User: The target is an Imm1 family immunity protein from Allokutzneria.

Target sequence: MTSSTELILTAIIDNRFVYARTEDEKAEVVARVIDVEHPQWTSLLYLWDRPCRSMRAHDVEGNEFPRHQMRVYTSPKDGWGAINFADEEAAWETFNPDVPAEAPPSYFDPGHGTEFDRSATIPLELVRKAVTEFASTGKLPLCVNWQPARLI

Starting minibinder: MEKITEKSKEVGKYELYAELTKEGDEYDVYVEFGEGEDDESVGNIIVHMKIKKEVYEALKEIMKEIEEAKSEEELYKILLKLLKVIPGR

Backbone model:
Amino acid sequence: MTSSTELILTAIIDNRFVYARTEDEKAEVVARVIDVEHPQWTSLLYLWDRPCRSMRAHDVEGNEFPRHQMRVYTSPKDGWGAINFADEEAAWETFNPDVPAEAPPSYFDPGHGTEFDRSATIPLELVRKAVTEFASTGKLPLCVNWQPARLI
Amino acid sequence: MEKITEKSKEVGKYELYAELTKEGDEYDVYVEFGEGEDDESVGNIIVHMKIKKEVYEALKEIMKEIEEAKSEEELYKILLKLLKVIPGR
């Protein structure tokens, strides 16, 4: 048997590629996405049968990415975050109609201050649950609520 | 026959790369925007999607602006123009 059904988690965290193959490695990547401050960039996640690679960062002839993507904003200091998930058919973002008035913005691009819709902000532990589910399934997590979104 | 149209520009700490691919009746876009500190850096805003012909033509026009950007702010505004044309649904 020369093939494997093992899926590889590719993350882009703070401008760097990180790869995880085992369950322990995937859990470590999720912890880095959730529990570390990311003041410049959101994190990107992919689950695929091969590693994601870019011409910019790798010696490859073309950019190698699937047509799905999870973009994760987290604020561990404030206890909030937000997620955009897109696949070939649609884009979604997290949905919380009960966001408290005092909750800070969630950022699609923290370095430039481009915001998610306010209603996309969810508690950080729900972000953790959703990202953990994605790292296992590669599909839209069912453990949180979603609303239709644009890609940005 | 596959046709690839690409543009890129680095201004200050940012680089914007956009690539359109046409093969027969199929059209794809790849966009990457980021801050590179060394050879291992990668952009943190990435889009890779199949698109319709109308979107392809609109993106092709916007991409002409990339090489003429003179500031980080101009480059970011071009990124936002590209992303707003690419449908999410």
């Amino acid at each position: 048997m020369t093939s494997s059904t093992e899926l590889i988690l590719t993350a882009i965290i703070d401008n760097r590629f990180v790869y995880a193959r085992t369950e322990d490695e995937k859990a470590e990547v999720v912890a880095r996405v959730i529990d570390v401050e990311h003041p410049q960039w959101t994190s990107l996640l992919y689950l695929w049968d091969r590693p994601c690679r870019s011409m910019r960062a790798h010696d490859v002839e073309g950019n190698e990415f699937p047509r799905h993507q999870m973009r994760v904003y987290t604020s561990p200091k404030d206890g909030w975050g937000a997620i955009n998930f897109a696949d070939e058919e649609a884009a979604w973002e997290t949905f919380n109609p009960d966001v408290p008035a005092e909750a800070p913005p969630s950022y699609f691009d923290p370095g430039h201050g481009t915001e998610f819709d306010r209603s996309a902000t969810i508690p950080l532990e729900l972000v953790r649950k959703a990202v953990t589910e994605f790292a296992s399934t590669g599909k839209l997590p069912l453990c949180v609520n979603w609303q239709p979104a644009r890609l940005i | 026959m596959e046709k690839i149209t690409e543009k890129s520009k680095e201004v200050g700490k940012y680089e914007l790369y956009a690539e359109l691919t046409k093969e027969g009746d199929e059209y794809d876009v790849y966009v990457e925007f980021g801050e590179g500190e060394d050879d291992e850096s990668v952009g943190n805003i990435i889009v890779h999607m199949k698109i319709k012909k109308e979107v392809y033509e609109a993106l092709k026009e916007i991409m002409k602006e990339i090489e003429e950007a003179k500031s980080e702010e101009e480059l970011y505004k071009i990124l936002l123009k590209l992303l707003k044309v690419i449908p999410g649904r």

Advisor: Every structure and outcome here comes from comparing predicted interfaces, not from measurement.

User: Suppose the binder gets G to L at position 34, Y to E at 76 and G to K at 88. What happens to binding?

Advisor: It is predicted to weaken greatly, so the start remains the reference. Y76 hydrogen-bonds to target D109 and T114 and lies against H112, whereas E76 only grazes H112, perhaps repelled by D109. K88 loses glycine's backbone bond to target A91, while L34 meets target R56.

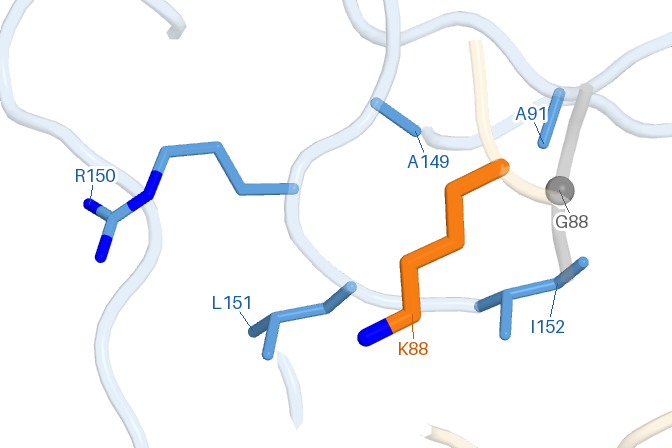
G to K at position 88 near target A91 and R150, with the old residue gray, the new orange and the target blue. Throughout, dashed lines are the polar contacts of just the one model drawn; some don't hold up in repeat predictions, and the text doesn't count them.

User: Which direction does binding move with Y to I at position 17 and E to S at 40?

Advisor: It is predicted to stay flat, and the reference stands. Position 17 trades target M55 for R56, while position 40 remains marginal.

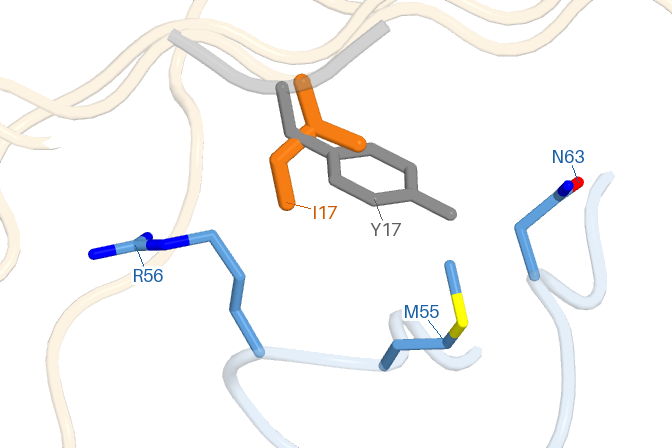
Y to I at position 17, with target M55, R56 and N63.

User: Verdict on N to A at position 44 and P to K at 87?

Advisor: Beneficial in the prediction, making this the reference. A44 gives up hydrogen bonds to target N15, T42 and R71 but keeps touching W41. Where proline had no steady contact, K87 bonds to the backbone of target A149 and lies along R150, L151 and I152. That foothold may explain the gain, though neither swap is isolated.

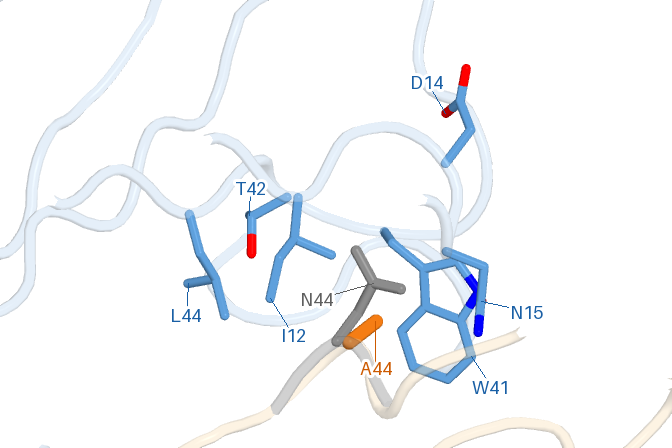
N to A at position 44, with target N15, W41 and T42.

User: What's the binding outcome of E to L at position 35 and Y to L at 76?

Advisor: A large predicted reduction, so neither is kept. The leucines still touch target W41 and H112, but their side chains cannot hydrogen-bond. Position 35 loses its bond to target Q40, and position 76 those to D109 and T114.

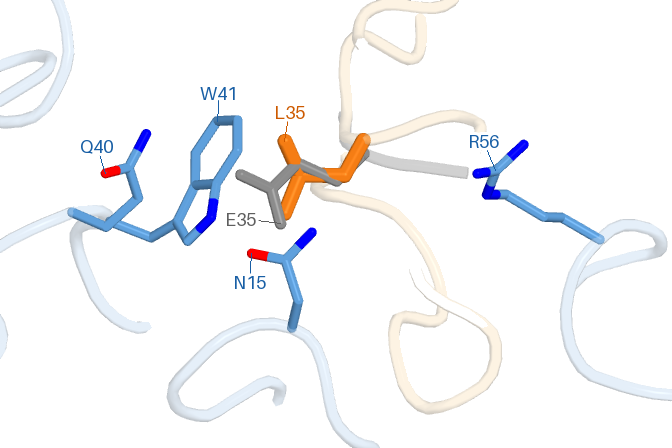
E to L at position 35, with target Q40 and W41.

User: Suppose E to I at position 32, F to I at 33 and R to N at 89 go in. What happens?

Advisor: Binding is expected to weaken, and the reference holds. I33 loses the ring's packing against target W41 and H112, and N89 loses arginine's bonds to the target backbone at D87 and A90. Position 32 is peripheral either way.

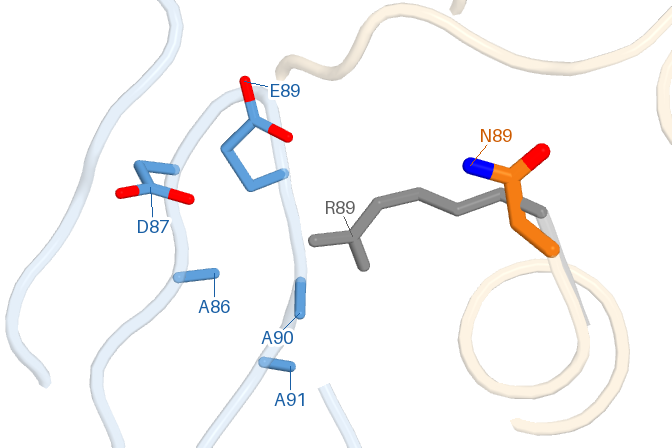
R to N at position 89, with target D87 and A90.

User: Which way does binding go with G to I at position 34 and Y to Q at 76?

Advisor: Sharply downward in the prediction, so both are dropped. I34 reaches target R56, but Q76 bonds to target H112 in place of D109 and T114. The binder also shifts, and its Y14 and F33 leave target W41.

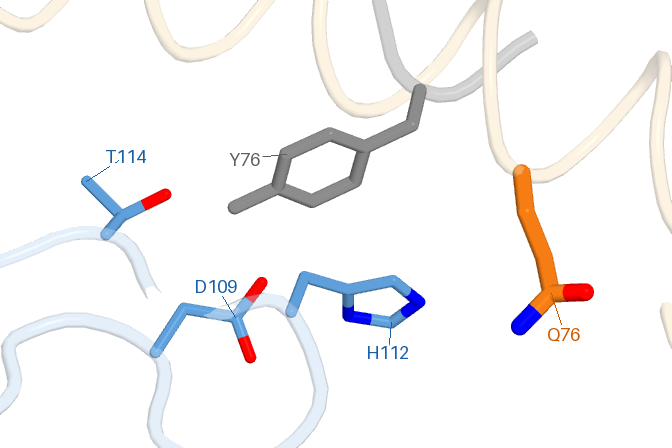
Y to Q at position 76, with target D109, H112 and T114.

User: Verdict on A to S at position 44 and Y to R at 76?

Advisor: Predicted neutral, leaving the reference unchanged. S44 adds hydrogen bonds to target N15. R76 stays against target H112 and forms a salt bridge with D109, which plausibly substitutes for tyrosine's hydrogen bonds.

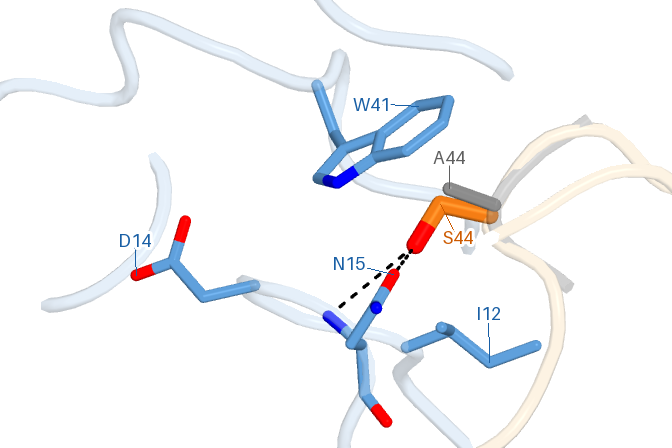
A to S at position 44, with target N15 and W41.

User: What's the outcome of K to E at position 50 and Y to Q at 76?

Advisor: A large reduction in predicted binding, so the reference stays. K50 lies against target R67 in the reference, and Y76 bonds to target D109 and T114. The variant cannot be placed reliably, so its contacts offer no explanation.

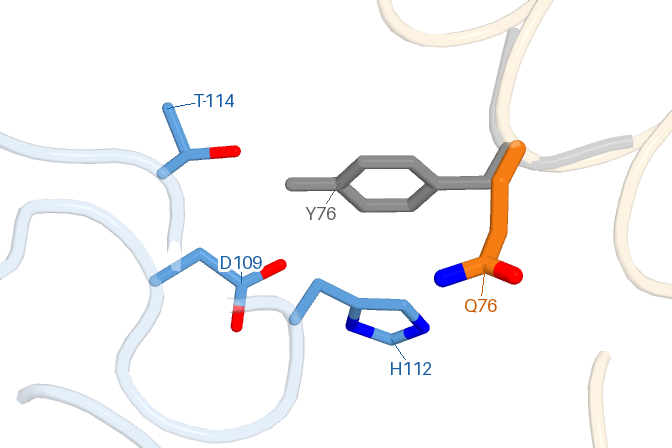
Y to Q at position 76, overlaid on the reference pose beside target D109, H112 and T114.

User: Suppose V to N is introduced at both positions 42 and 47. What happens to binding?

Advisor: Little change is predicted, and neither is kept. N42 loses packing with target F17 and backbone bonds to N15. N47 leaves target I152 for Y46 and F65, hydrogen-bonding to Y46, so gains may offset losses.

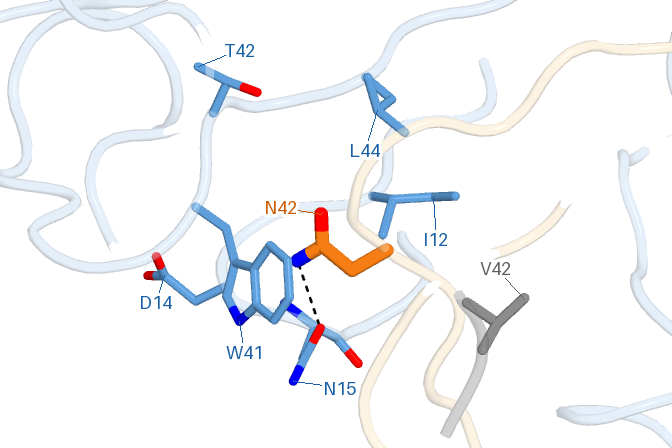
V to N at position 42 near target I12 and N15, with the old binder overlaid on the new pose.

User: Which direction does binding move with D to L at position 28 and E to K at 32?

Advisor: Nowhere, as modelled, so the reference stands. L28 replaces a salt bridge to target R67 with packing, and K32 brings positive charge near target R56. A new bridge from binder E23 to target R67 may compensate.

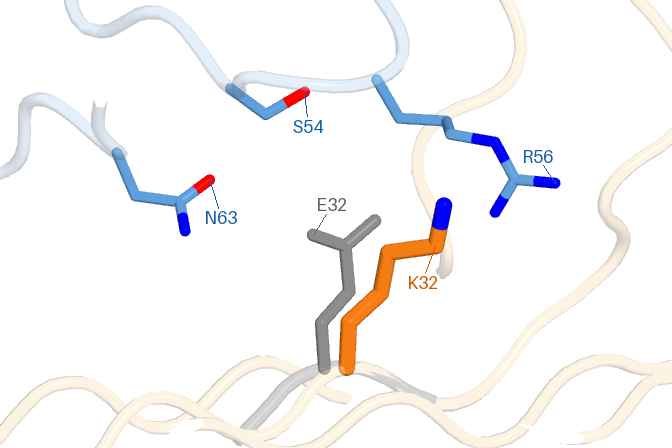
E to K at position 32, with target S54, R56 and N63.

User: Verdict on E to W at position 35, D to Q at 38 and E to W at 40?

Advisor: Neutral by prediction, and none carries forward. W35 covers target N15, Q40 and W41, and W40 meets target R16. This broader packing may merely repay the loss of E35's hydrogen bonds and D38's salt bridge to target R16.

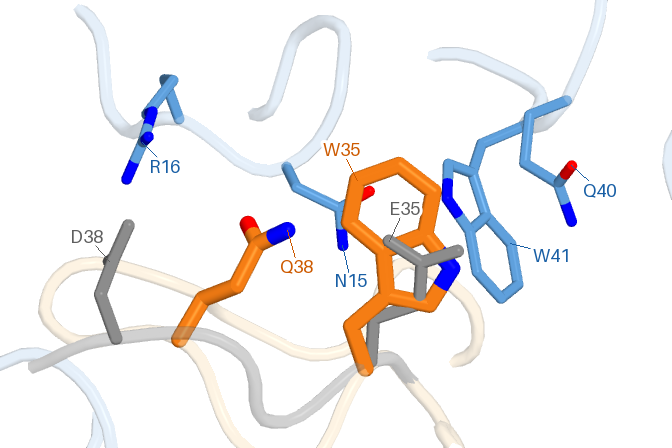
E to W at position 35 and D to Q at 38, with target R16, Q40 and W41.

User: What's the binding outcome of E to V at position 40 and Y to Q at 76?

Advisor: A steep predicted drop, so both are discarded. V40 gains contact with target R16, but Q76 again misses target D109 and T114, and binder Y14 loses its packing against target W41 and H112.

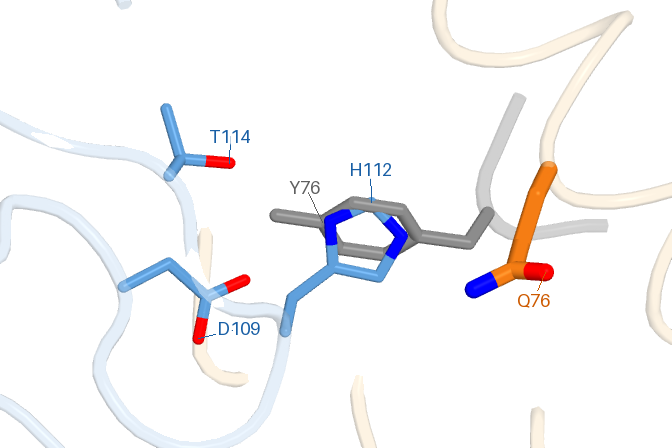
Y to Q at position 76, with target D109, H112 and T114.

User: Suppose the swaps are F to Y at position 33, S to F at 41 and H to Y at 48. What happens?

Advisor: Binding is predicted to improve, and this becomes the reference. Y33 keeps its ring contacts and adds a hydrogen bond to target H112. F41 exchanges serine's bond to target R16 for packing against R56. Y48 stays on target F65, trading bonds to the target backbone for packing and a bond with R67. Aromatic rings suit arginine's flat, charged end, though no swap can be credited alone.

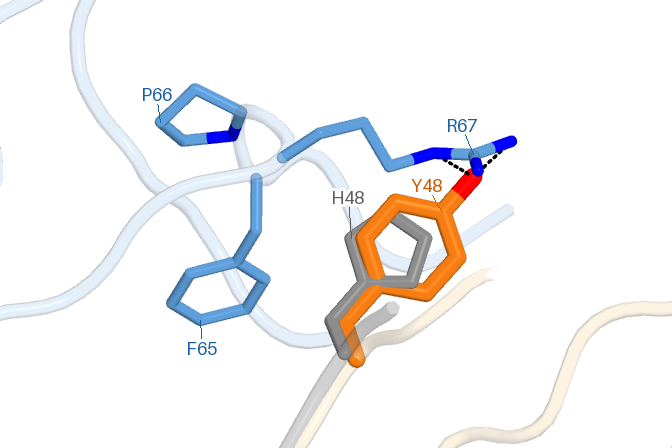
H to Y at position 48, with target F65, P66 and R67.

User: Which way does binding go with D to H at position 28 and I to W at 86?

Advisor: It stays level in the prediction, so neither is adopted. H28 holds target R67 through a hydrogen bond and packing instead of a salt bridge. I86 only brushes target I152, and W86 finds no steady partner.

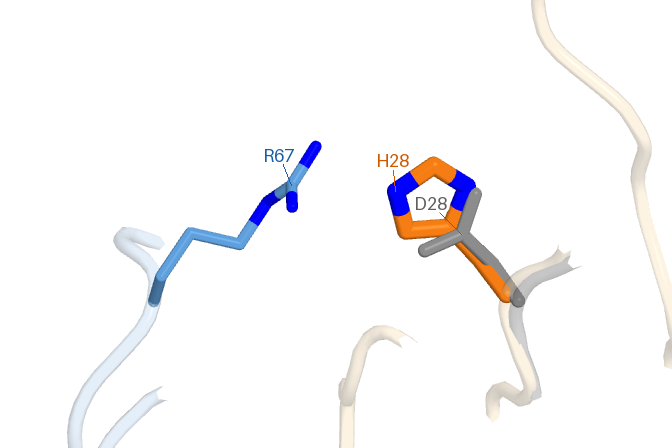
D to H at position 28, with target R67.

User: Verdict on E to L at position 35 and Y to L at 76 in this newer reference?

Advisor: Strongly detrimental as computed, and again discarded. L76 loses target D109 and T114, L35 comes off target W41, and binder Y33 no longer bonds to target H112.

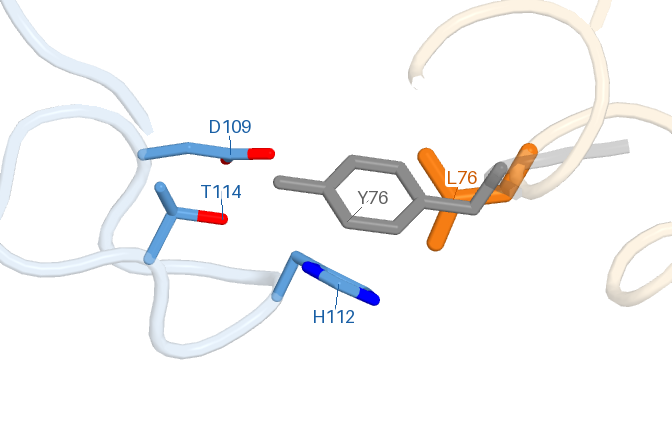
Y to L at position 76, with target D109, H112 and T114.

User: What's the binding outcome of F to A at position 41 and K to W at 87?

Advisor: A predicted reduction, so the reference holds. The small A41 loses target R56. W87 moves to target A91 and F108, abandoning lysine's hold on A149 through I152. Either loss could be responsible.

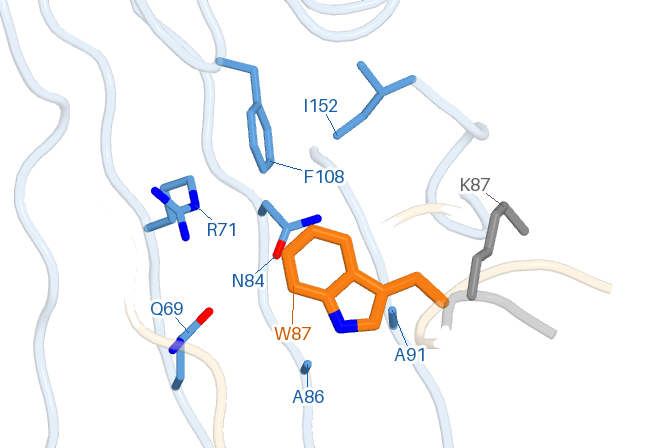
K to W at position 87, with target A91, F108 and I152.

User: Suppose the binder takes E to T at position 40 and V to Y at 42. What happens?

Advisor: Binding is expected to improve, and the variant becomes the reference. Y42 loses a backbone bond to target N15 but spans both N15 and R16, while T40 hardly engages. Binder A44 also gains a backbone bond to target R71. The wider ring may help, though the contacts don't settle the cause.

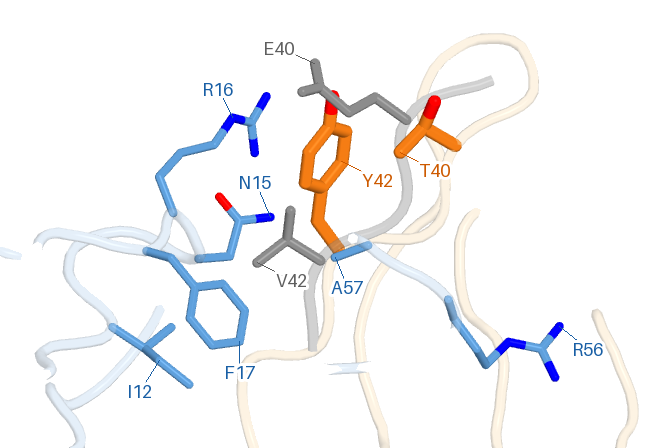
V to Y at position 42 and E to T at 40, with target N15, R16, R56 and A57.

User: Which direction does binding move with Y to R at position 42, A to G at 44 and I to F at 86?

Advisor: Downward in the prediction, so none is kept. R42 puts positive charge beside target R16, and G44 loses alanine's packing against target N15 and W41; either could hurt. F86 touches target I152, as isoleucine does.

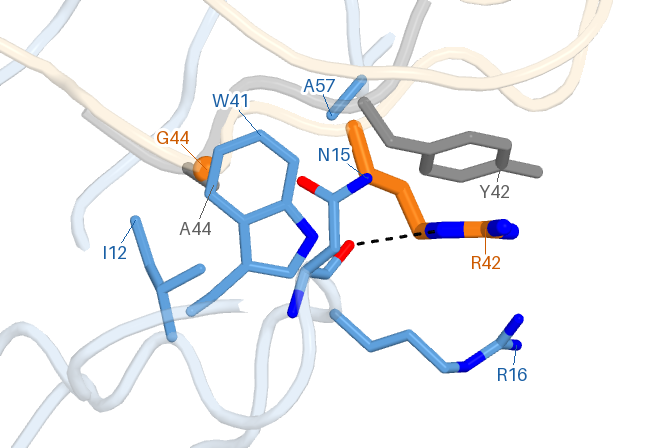
A to G at position 44 and Y to R at 42, with target N15, R16 and W41.

User: Which design is best overall?

Advisor: The current reference, with a confidently modelled interface and far better predicted binding than the start. It carries Y33, T40, F41, Y42, A44, Y48 and K87.

Final sequence: MEKITEKSKEVGKYELYAELTKEGDEYDVYVEYGEGEDDTFYGAIIVYMKIKKEVYEALKEIMKEIEEAKSEEELYKILLKLLKVIKGR

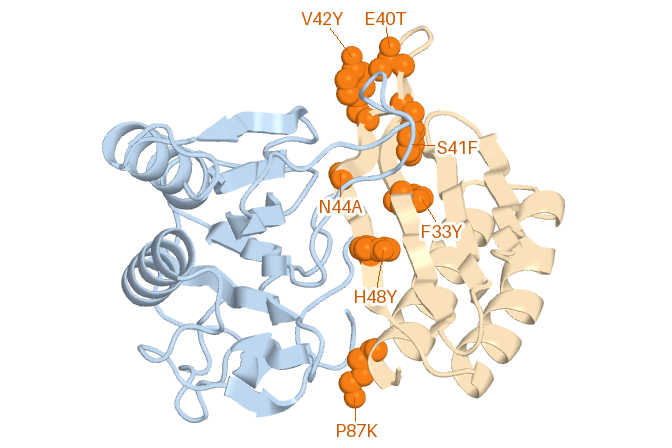
The final complex, with the target pale blue, the binder pale orange and changed side chains as orange spheres.

User: What does this target want from a binder?

Advisor: The predictions most consistently favor a side chain at binder position 76 that bonds to target D109 while resting against H112. Tyrosine does this, and arginine appears tolerated. Every variant with glutamate, glutamine or leucine there fares far worse, though always alongside other swaps.

Along the binder's strands, they favor aromatic rings: Y14 and Y33 against target W41 and H112, F41 against R56, Y42 against N15 and R16, and Y48 against F65 and R67. Binder A44, I45 and I46 add nonpolar packing, while K87 offers a long, hydrogen-bonding side chain to the target's tail. Binder positions 28 and 40 look permissive.

The predictions argue against removing the rings at binder positions 33 and 41, and against arginine at 42, glycine at 44 or tryptophan at 87, although each warning rests on combined swaps.